# Reshaping a minibinder against Tum1

The starting design is an 80-residue minibinder built from helices and strands, and it has no well-defined resting place on its target. That target is Tum1, a probable 3-mercaptopyruvate sulfurtransferase from Schizosaccharomyces pombe.

Target sequence: MFSVGKKISFILPIKGVLQKLKDNAQKTVLLDATWYLPTDTKNGKKEYLESRLPGAQYFDIDEAKDHKNPLPHMLPPADEFASYVGKLGIDRNTNVIIYDRKGFFSSPRVFWTFKVFGHEHVFLFPNAFNAWKTEGLELETGEPRTPKPVVYEGAKLNKDLVASFDDIVKVIESPDAAGVHIVDARAHERFLGNVPESRPGLASGHIPTSINIPFTETTAAGITAPKPEEDLEKVFSSHGLTDKSVPIITSCGSGVTASVLFAALKECGFKDVRVYDESWSGYGKRANEDSSLLATGP

Starting binder: DKYVRIRISGVDPELLRKFAEEVQRIAEKYGVKVEIYVDGDTIEITLRGLSEDTAEWLIFELRFLAYELGIKVEVEFRKE

In silico complex, binder last:
């Protein structure tokens, strides 16, 4: 009895991480992508400076963004992405393994960012610190290692992985003809429109035609790892997502947790998944000014 | 005995009830006992029967839920 057509996972257990770190044929860089909510007392960069996985570089989601856009966490221009990661010692042939201290919270956003700019050798390492300790491995402390900068060539935005506001409008104007599922990763009460948005000027509700899958439905307890693939399949099928060829656009508040759904969907073999980078931070402003863009309730 | 205590006040009672329901659902995921006390617009939730690791994971998930709902919470972790 043999498995035929076995899927190659971009989500690595510690054994796979250690194998790539030992491989001298291809450079591997660990990225600490730890990011916390503004209301959290913890700071990801501060924690990184105190300790990290050996040799890890810090990827700052709040620094590697479009600084000319007032919306939070928007993708940087391709040349600025290239400059940023090149300073971390990452070129196009580098294996990039991304973790965050929570486990599976902010690292999927960085994974998606690399995929968007055409970086194929990118992987996720969930539950990294616990796995590292369980393996008996030591963390690195003291001053972080300074990488030798390299030139990153060929960064180009892949429109097949990013949805625009215009893409959303096309879906809601002709939902049957579009044949696209819009999936909202936010808490159910925000989706329903039952609570005010924390940011001023945002409507309460959701994108018309969208369905709600709060991102925590796809994670293990404590947001430490994605659920096993079998359980992810059950989560998605219970929401009517069974056809792996149907296009999906994920959305959330600002694009971080929509990327958790992106990674979970891709792990389950969904072929065509895009993130709506603006998410509610951009859409909610438009919907506040134009009620035809707003839905509330189930 | 170890516990996590969450205290919220000054929140719309219907939103507070929905928050408490979500806290119950999260606690069940962790196998944690929940005690809920409600007094007007004030709620106090106590979670018991947890390790330090479980408490830290619970607190993060509960803070995320509160952030999503625009609720300010006071969170306390105690060891007996």
């Amino acid at each position: 009895m043999f498995s035929v057509g076995k899927k190659i996972s971009f989500i690595l257990p510690i054994k796979g991480v250690l194998q790539k770190l030992k491989d001298n044929a291809q450079k591997t860089v660990l990225l600490d992508a730890t990011w916390y909510l503004p209301t959290d007392t913890k700071n990801g960069k501060k924690e990184y400076l105190e300790s990290r996985l050996p040799g890890a570089q810090y990827f700052d989601i709040d620094e590697a963004k479009d600084h000319k856009n007032p919306l939070p966490h928007m993708l940087p221009p391709a040349d600025e992405f290239a400059s940023y990661v090149g300073k971390l010692g990452i070129d196009r042939n580098t294996n990039v393994i991304i973790y965050d201290r929570k486990g599976f919270f902010s690292s999927p956003r960085v994974f998606w960012t690399f995929k968007v700019f055409g970086h194929e050798h990118v992987f996720l390492f969930p539950n990294a610190f616990n796995a590292w300790k369980t393996e008996g491995l030591e963390l690195e402390t003291g001053e972080p290692r300074t990488p030798k900068p390299v030139v990153y060539e060929g960064a180009k935005l892949n429109k097949d992985l990013v949805a625009s506001f215009d893409d959303i409008v096309k879906v809601i104007e002709s939902p049957d003809a579009a044949g696209v599922h819009i999936v909202d990763a936010r808490a159910h009460e925000r989706f329903l429109g039952n609570v005010p948005e924390s940011r001023p000027g945002l409507a309460s509700g959701h994108i018309p035609t969208s369905i709600n899958i709060p991102f925590t439905e796809t994670t293990a307890a404590g947001i430490t790892a994605p659920k096993p693939e079998e359980d992810l399949e059950k989560v998605f099928s219970s929401h009517g997502l069974t056809d792996k060829s149907v296009p999906i656009i994920t959305s959330c508040g600002s694009g971080v947790t929509a990327s958790v759904l992106f990674a979970a969907l891709k792990e389950c073999g969904f072929k065509d998944v895009r993130v709506y980078d603006e998410s509610w931070s951009g859409y909610g402003k438009r919907a506040n000014e134009d009620s035809s863009l707003l839905a509330t309730g189930p | 005995d170890k516990y996590v205590r969450i205290r919220i006040s000054g929140v719309d009672p219907e939103l507070l009830r929905k928050f408490a329901e979500e806290v119950q659902r999260i606690a069940e995921k962790y196998g944690v006992k929940v005690e809920i006390y409600v007094d007007g617009d004030t709620i106090e939730i106590t979670l018991r029967g947890l390790s330090e690791d479980t408490a830290e994971w619970l607190i993060f998930e509960l803070r995320f839920l509160a952030y999503e709902l625009g609720i300010k919470v006071e969170v306390e972790f105690r060891k007996e």

All structures and outcomes here are computed rather than measured, with each change judged by how a structure predictor scores the interface. Every variant is made from the baseline, the best design so far, and compared with it. Mutations are always in the binder.

## The two helices

E14K+K18F+F60L underperforms the starting design in silico. It reverses a charge and adds an aromatic ring on helix 1, while removing a ring from helix 2. Neither design docks reliably, so contacts cannot explain the result.

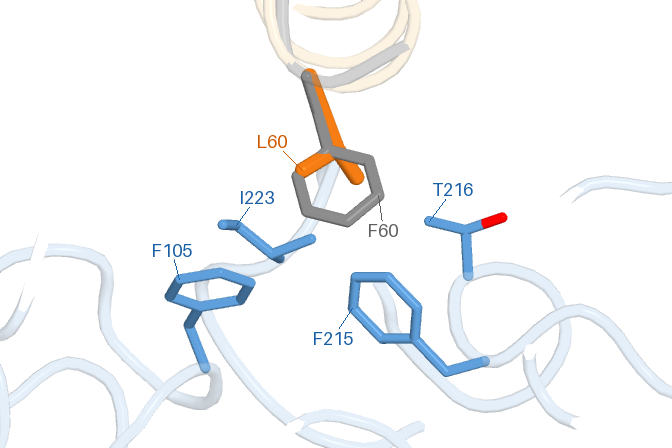
F60L near target F105, F215, T216 and I223, with the old binder laid onto the new pose, the old side chain gray, the new one orange and target residues blue. Here and below, any dashes link polar atoms that lie close in one sampled model; the text follows the consensus of the predictions, so the two can differ.

K18R+E22M+F60L is also predicted to bind worse. Arginine preserves the positive charge at position 18 and methionine replaces an acid at 22, but the binder's placement remains uncertain.

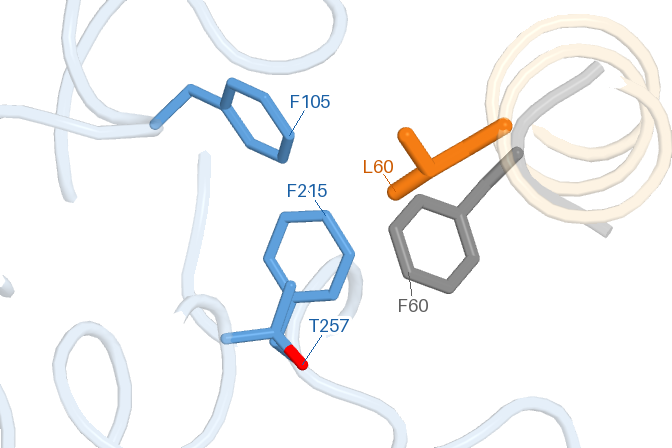
F60L beside target F105, F215 and T257, with the old binder overlaid on the new pose.

E22W+F60L is inferior by the score, again without a settled pose. All three variants share F60L, which casts suspicion on the leucine, though none tests it alone.

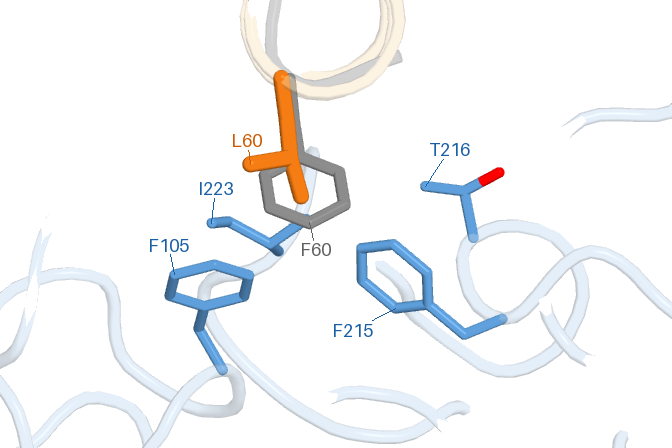
F60L among target F105, F215, T216 and I223, with the old binder superimposed on the new pose.

F64W+L69M outperforms the starting design in silico and becomes the baseline. Helix 2 now takes a definite position, with W64 against target L37, A187, F215 and T216, and M69 against target E189. Tryptophan's larger ring may fill this mostly nonpolar patch better than phenylalanine does, but the gain belongs to the pair of mutations.

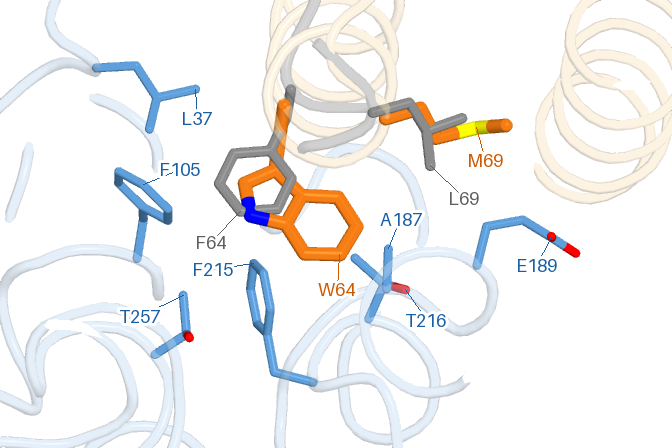
F64W+L69M with target L37, F105, A187, E189, F215, T216 and T257.

## Binder positions 60, 64 and 69

K18R+K29V+F60H+M69L is predicted to bind far worse. In the baseline, binder K18 forms a salt bridge with target E189, which binder M69 also touches. Binder K29 meets target A221, and binder F60 nestles among target Y36, K102, F105 and I223. With all four changed, the pose becomes uncertain. A smaller, more polar histidine may suit the F60 site poorly.

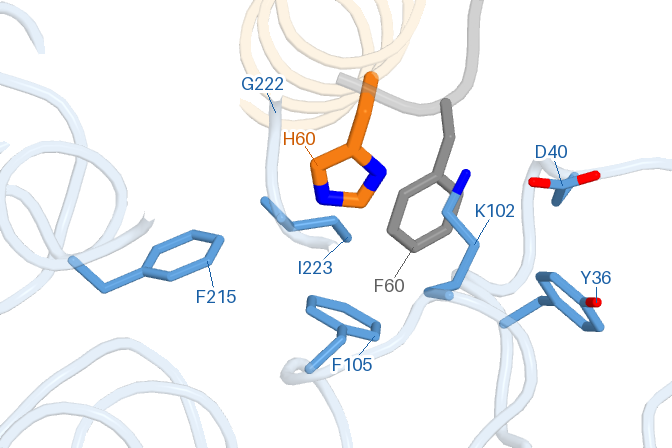
F60H with target Y36, D40, K102, F105, F215, G222 and I223.

Q24I+M69L underperforms in silico and loses the defined pose. Binder Q24 has no stable contact to give up, so the change from flexible methionine to branched leucine beside target E189 may matter in this baseline. An indirect effect of isoleucine on helix 1 is also possible.

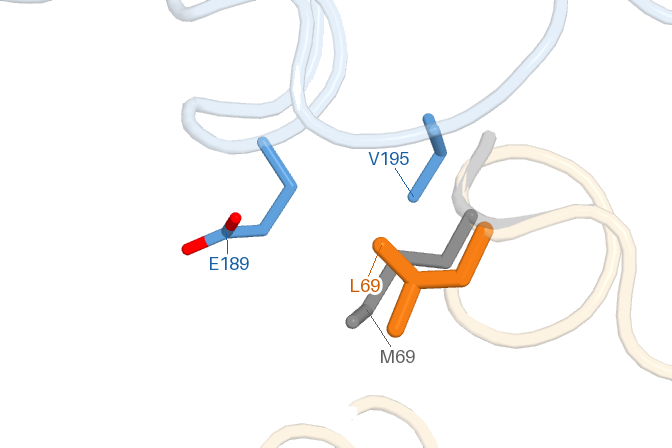
M69L beside target E189 and V195.

By the score, F60L+M69L is far inferior. The binder no longer docks reliably, perhaps because leucine cannot reproduce the broad ring contact that F60 makes with target Y36, K102, F105 and I223.

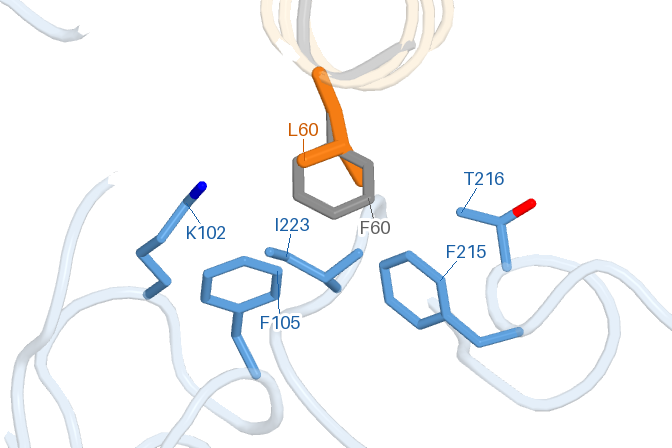
F60L near target K102, F105, F215, T216 and I223, with the old binder laid onto the new pose.

F60L+W64F is predicted to bind much worse. Both side chains shrink, one turn apart on helix 2, and no dependable pose survives. M69 is still present, so methionine alone appears unable to hold the binder in place.

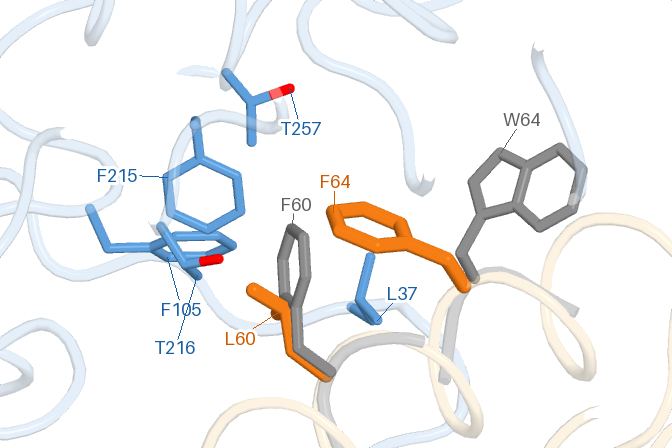
F60L+W64F near target L37, F105, F215, T216 and T257, with the old binder overlaid on the new pose.

E22R+Q24I+M69L underperforms by a wide margin in silico, with no clear placement. It adds a charge reversal to a pair already tried. Binder E22 has no persistent target partner, so the contacts leave the steeper drop unexplained.

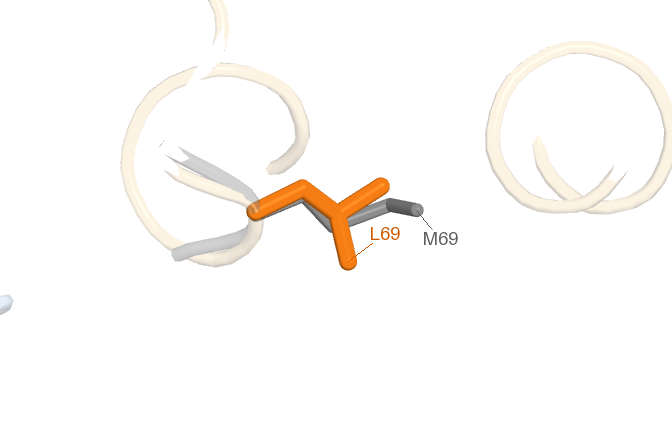
M69L with the old binder laid onto the new pose and no target residue close enough to draw.

## Along helix 2

Q24I+T54L+E61Y+M69L is predicted to bind far better, and all four mutations are carried forward. Where binder E61 rested on target I223, Y61 lies against target T216. Binder L54 grazes target G222, whereas threonine had no lasting contact, and I24 stays out of the interface. Binder L69 meets target E189 and V195.

Elsewhere, binder E68 gains contact with target R186, while Y30 loses its hydrogen bond to the target G222 backbone and W57 leaves target T224. Because Q24I+M69L alone underperforms, the improvement traces to adding T54L+E61Y. Tyrosine plausibly extends the aromatic face of helix 2, but its share cannot be separated from that of L54.

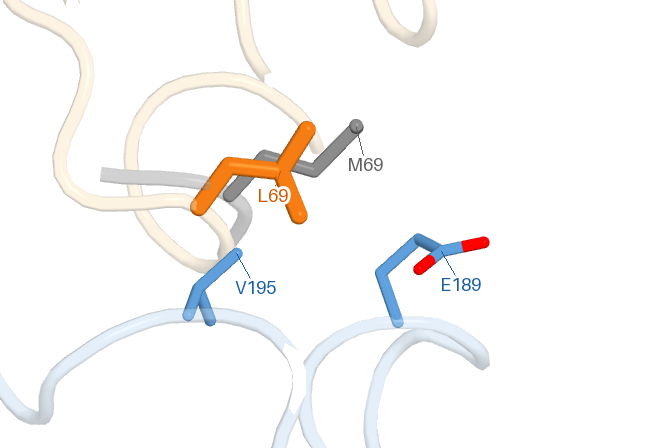
M69L with target E189 and V195.

D39E+D53Y+L69M is about level by the score, so the baseline stays. Binder D53 only brushes target G222, whereas Y53 lies against target N130 and hydrogen bonds to it. Binder M69 keeps target E189 but loses V195, and position 39 makes no regular contact either way. Binder W57 and E68 also lose target G222 and R186, respectively, so gains and losses may cancel.

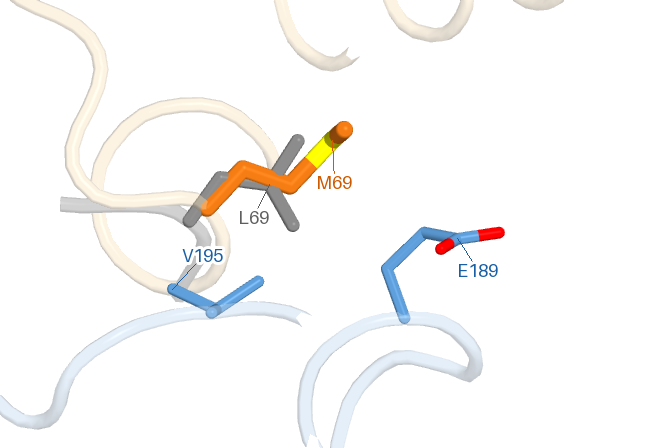
L69M next to target E189 and V195.

E22L+L54T is predicted to bind worse. Position 22 has no stable target contact with either side chain. The light touch of binder L54 on target G222 disappears, as does binder W57's contact with that glycine. This suggests that leucine helps seat this end of helix 2, although E22L could contribute to the loss.

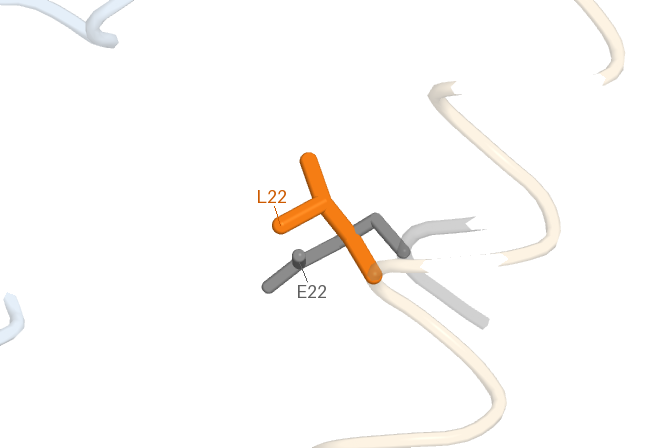
E22L, with no target residue near enough to draw.

## The interface rim and the scaffold behind it

D41G+T42K is superior by the score and becomes the baseline. Neither position, in a loop and on strand 3 respectively, has a steady target contact before or after. Binder W57 regains target T224, while binder L69 loses target V195. Glycine may ease the turn into the strand, but direct contacts do not explain the gain.

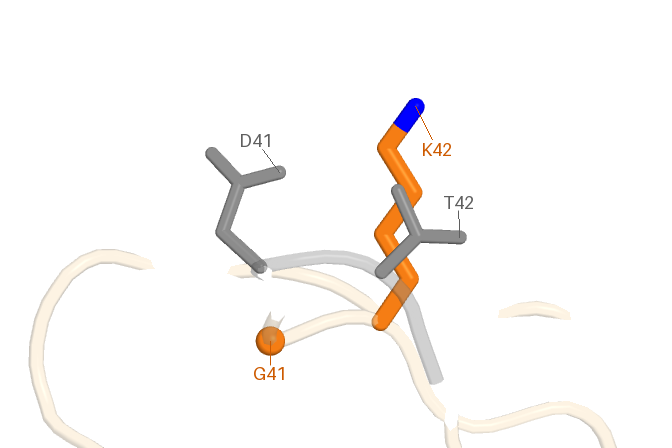
D41G+T42K, with no target residue within drawing range.

D53Y+L69M underperforms this baseline in silico. Binder D53 skims target N130 and G222, whereas Y53 sits against target A221 and T224 and hydrogen bonds to the latter. Position 69 keeps its contact with target E189.

Binder W57 trades target T224 for I223 and a hydrogen bond to the G222 backbone, and binder F60 also gains target I223. Meanwhile, binder Y30 loses target A221 and binder E68 loses target R186. The tyrosine may be displacing useful neighbors, a reminder that new hydrogen bonds need not improve an interface.

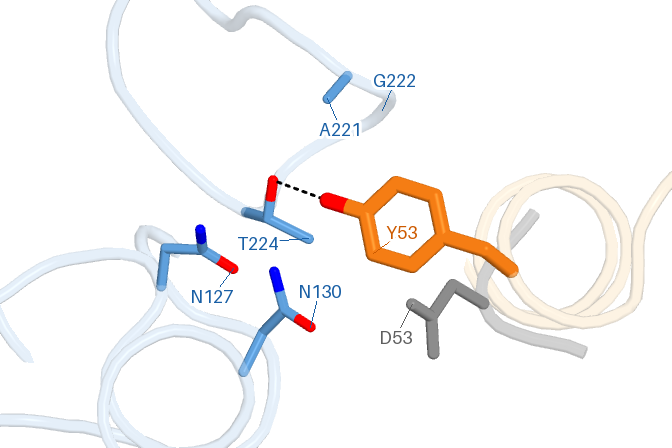
D53Y with target N127, N130, A221, G222 and T224.

V11M+E44T is predicted to bind about as well as the baseline and is not kept. These loop and strand positions have no consistent target contact in either design. Binder F60 picks up target T224, with no evident benefit.

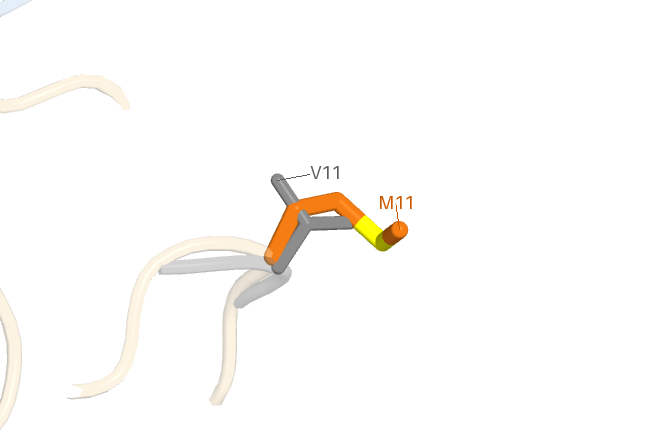
V11M, with no target residue close enough to show.

## The interface as a whole

The best design is the one reached with D41G+T42K, and it is predicted to bind far better than the start, with a confidently modelled interface. It carries Q24I+D41G+T42K+T54L+E61Y+F64W, with position 69 back at its original leucine.

Final binder: DKYVRIRISGVDPELLRKFAEEVIRIAEKYGVKVEIYVDGGKIEITLRGLSEDLAEWLIFYLRWLAYELGIKVEVEFRKE

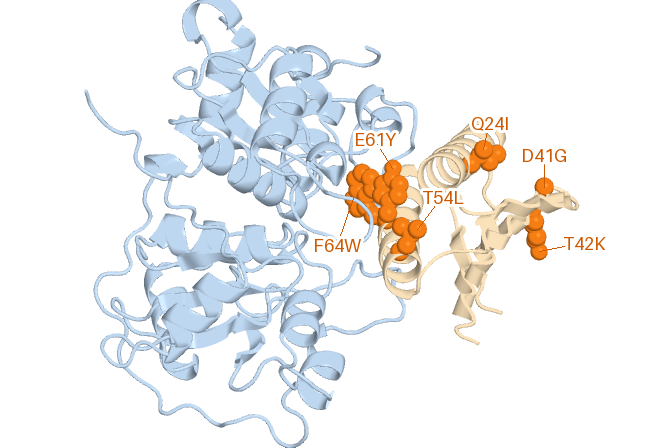
The whole final complex, with the target pale blue, the binder pale orange and side chains that differ from the start as orange spheres.

Against this loop-rich site, the predictions favor an aromatic face on helix 2. At its center, W64 covers target L37, R186, A187, F215 and T216. Binder F60 meets target K102 and F105, and Y61 meets target T216. On either side, W57 rests on target A221, G222 and T224, and Y67 on target L37, P38 and T39.

Complementary charges border that face, with salt bridges from binder K18 to target E189, R63 to target D40, and E68 to target R190. Binder L15 and L69 add nonpolar packing against target E189, and Y30 touches target A221. Several of these residues, including W57, R63, Y67 and E68, are never mutated, so their importance is inferred from the modelled structure alone.

The predictions favor keeping large rings at 60 and 64, pairing leucine at 54 with tyrosine at 61, and retaining G41 with K42. They lean against smaller side chains at 60, since every variant carrying one underperforms, though always alongside other mutations. They also give no reason to combine tyrosine at 53 with methionine at 69, where new contacts come at the expense of existing ones.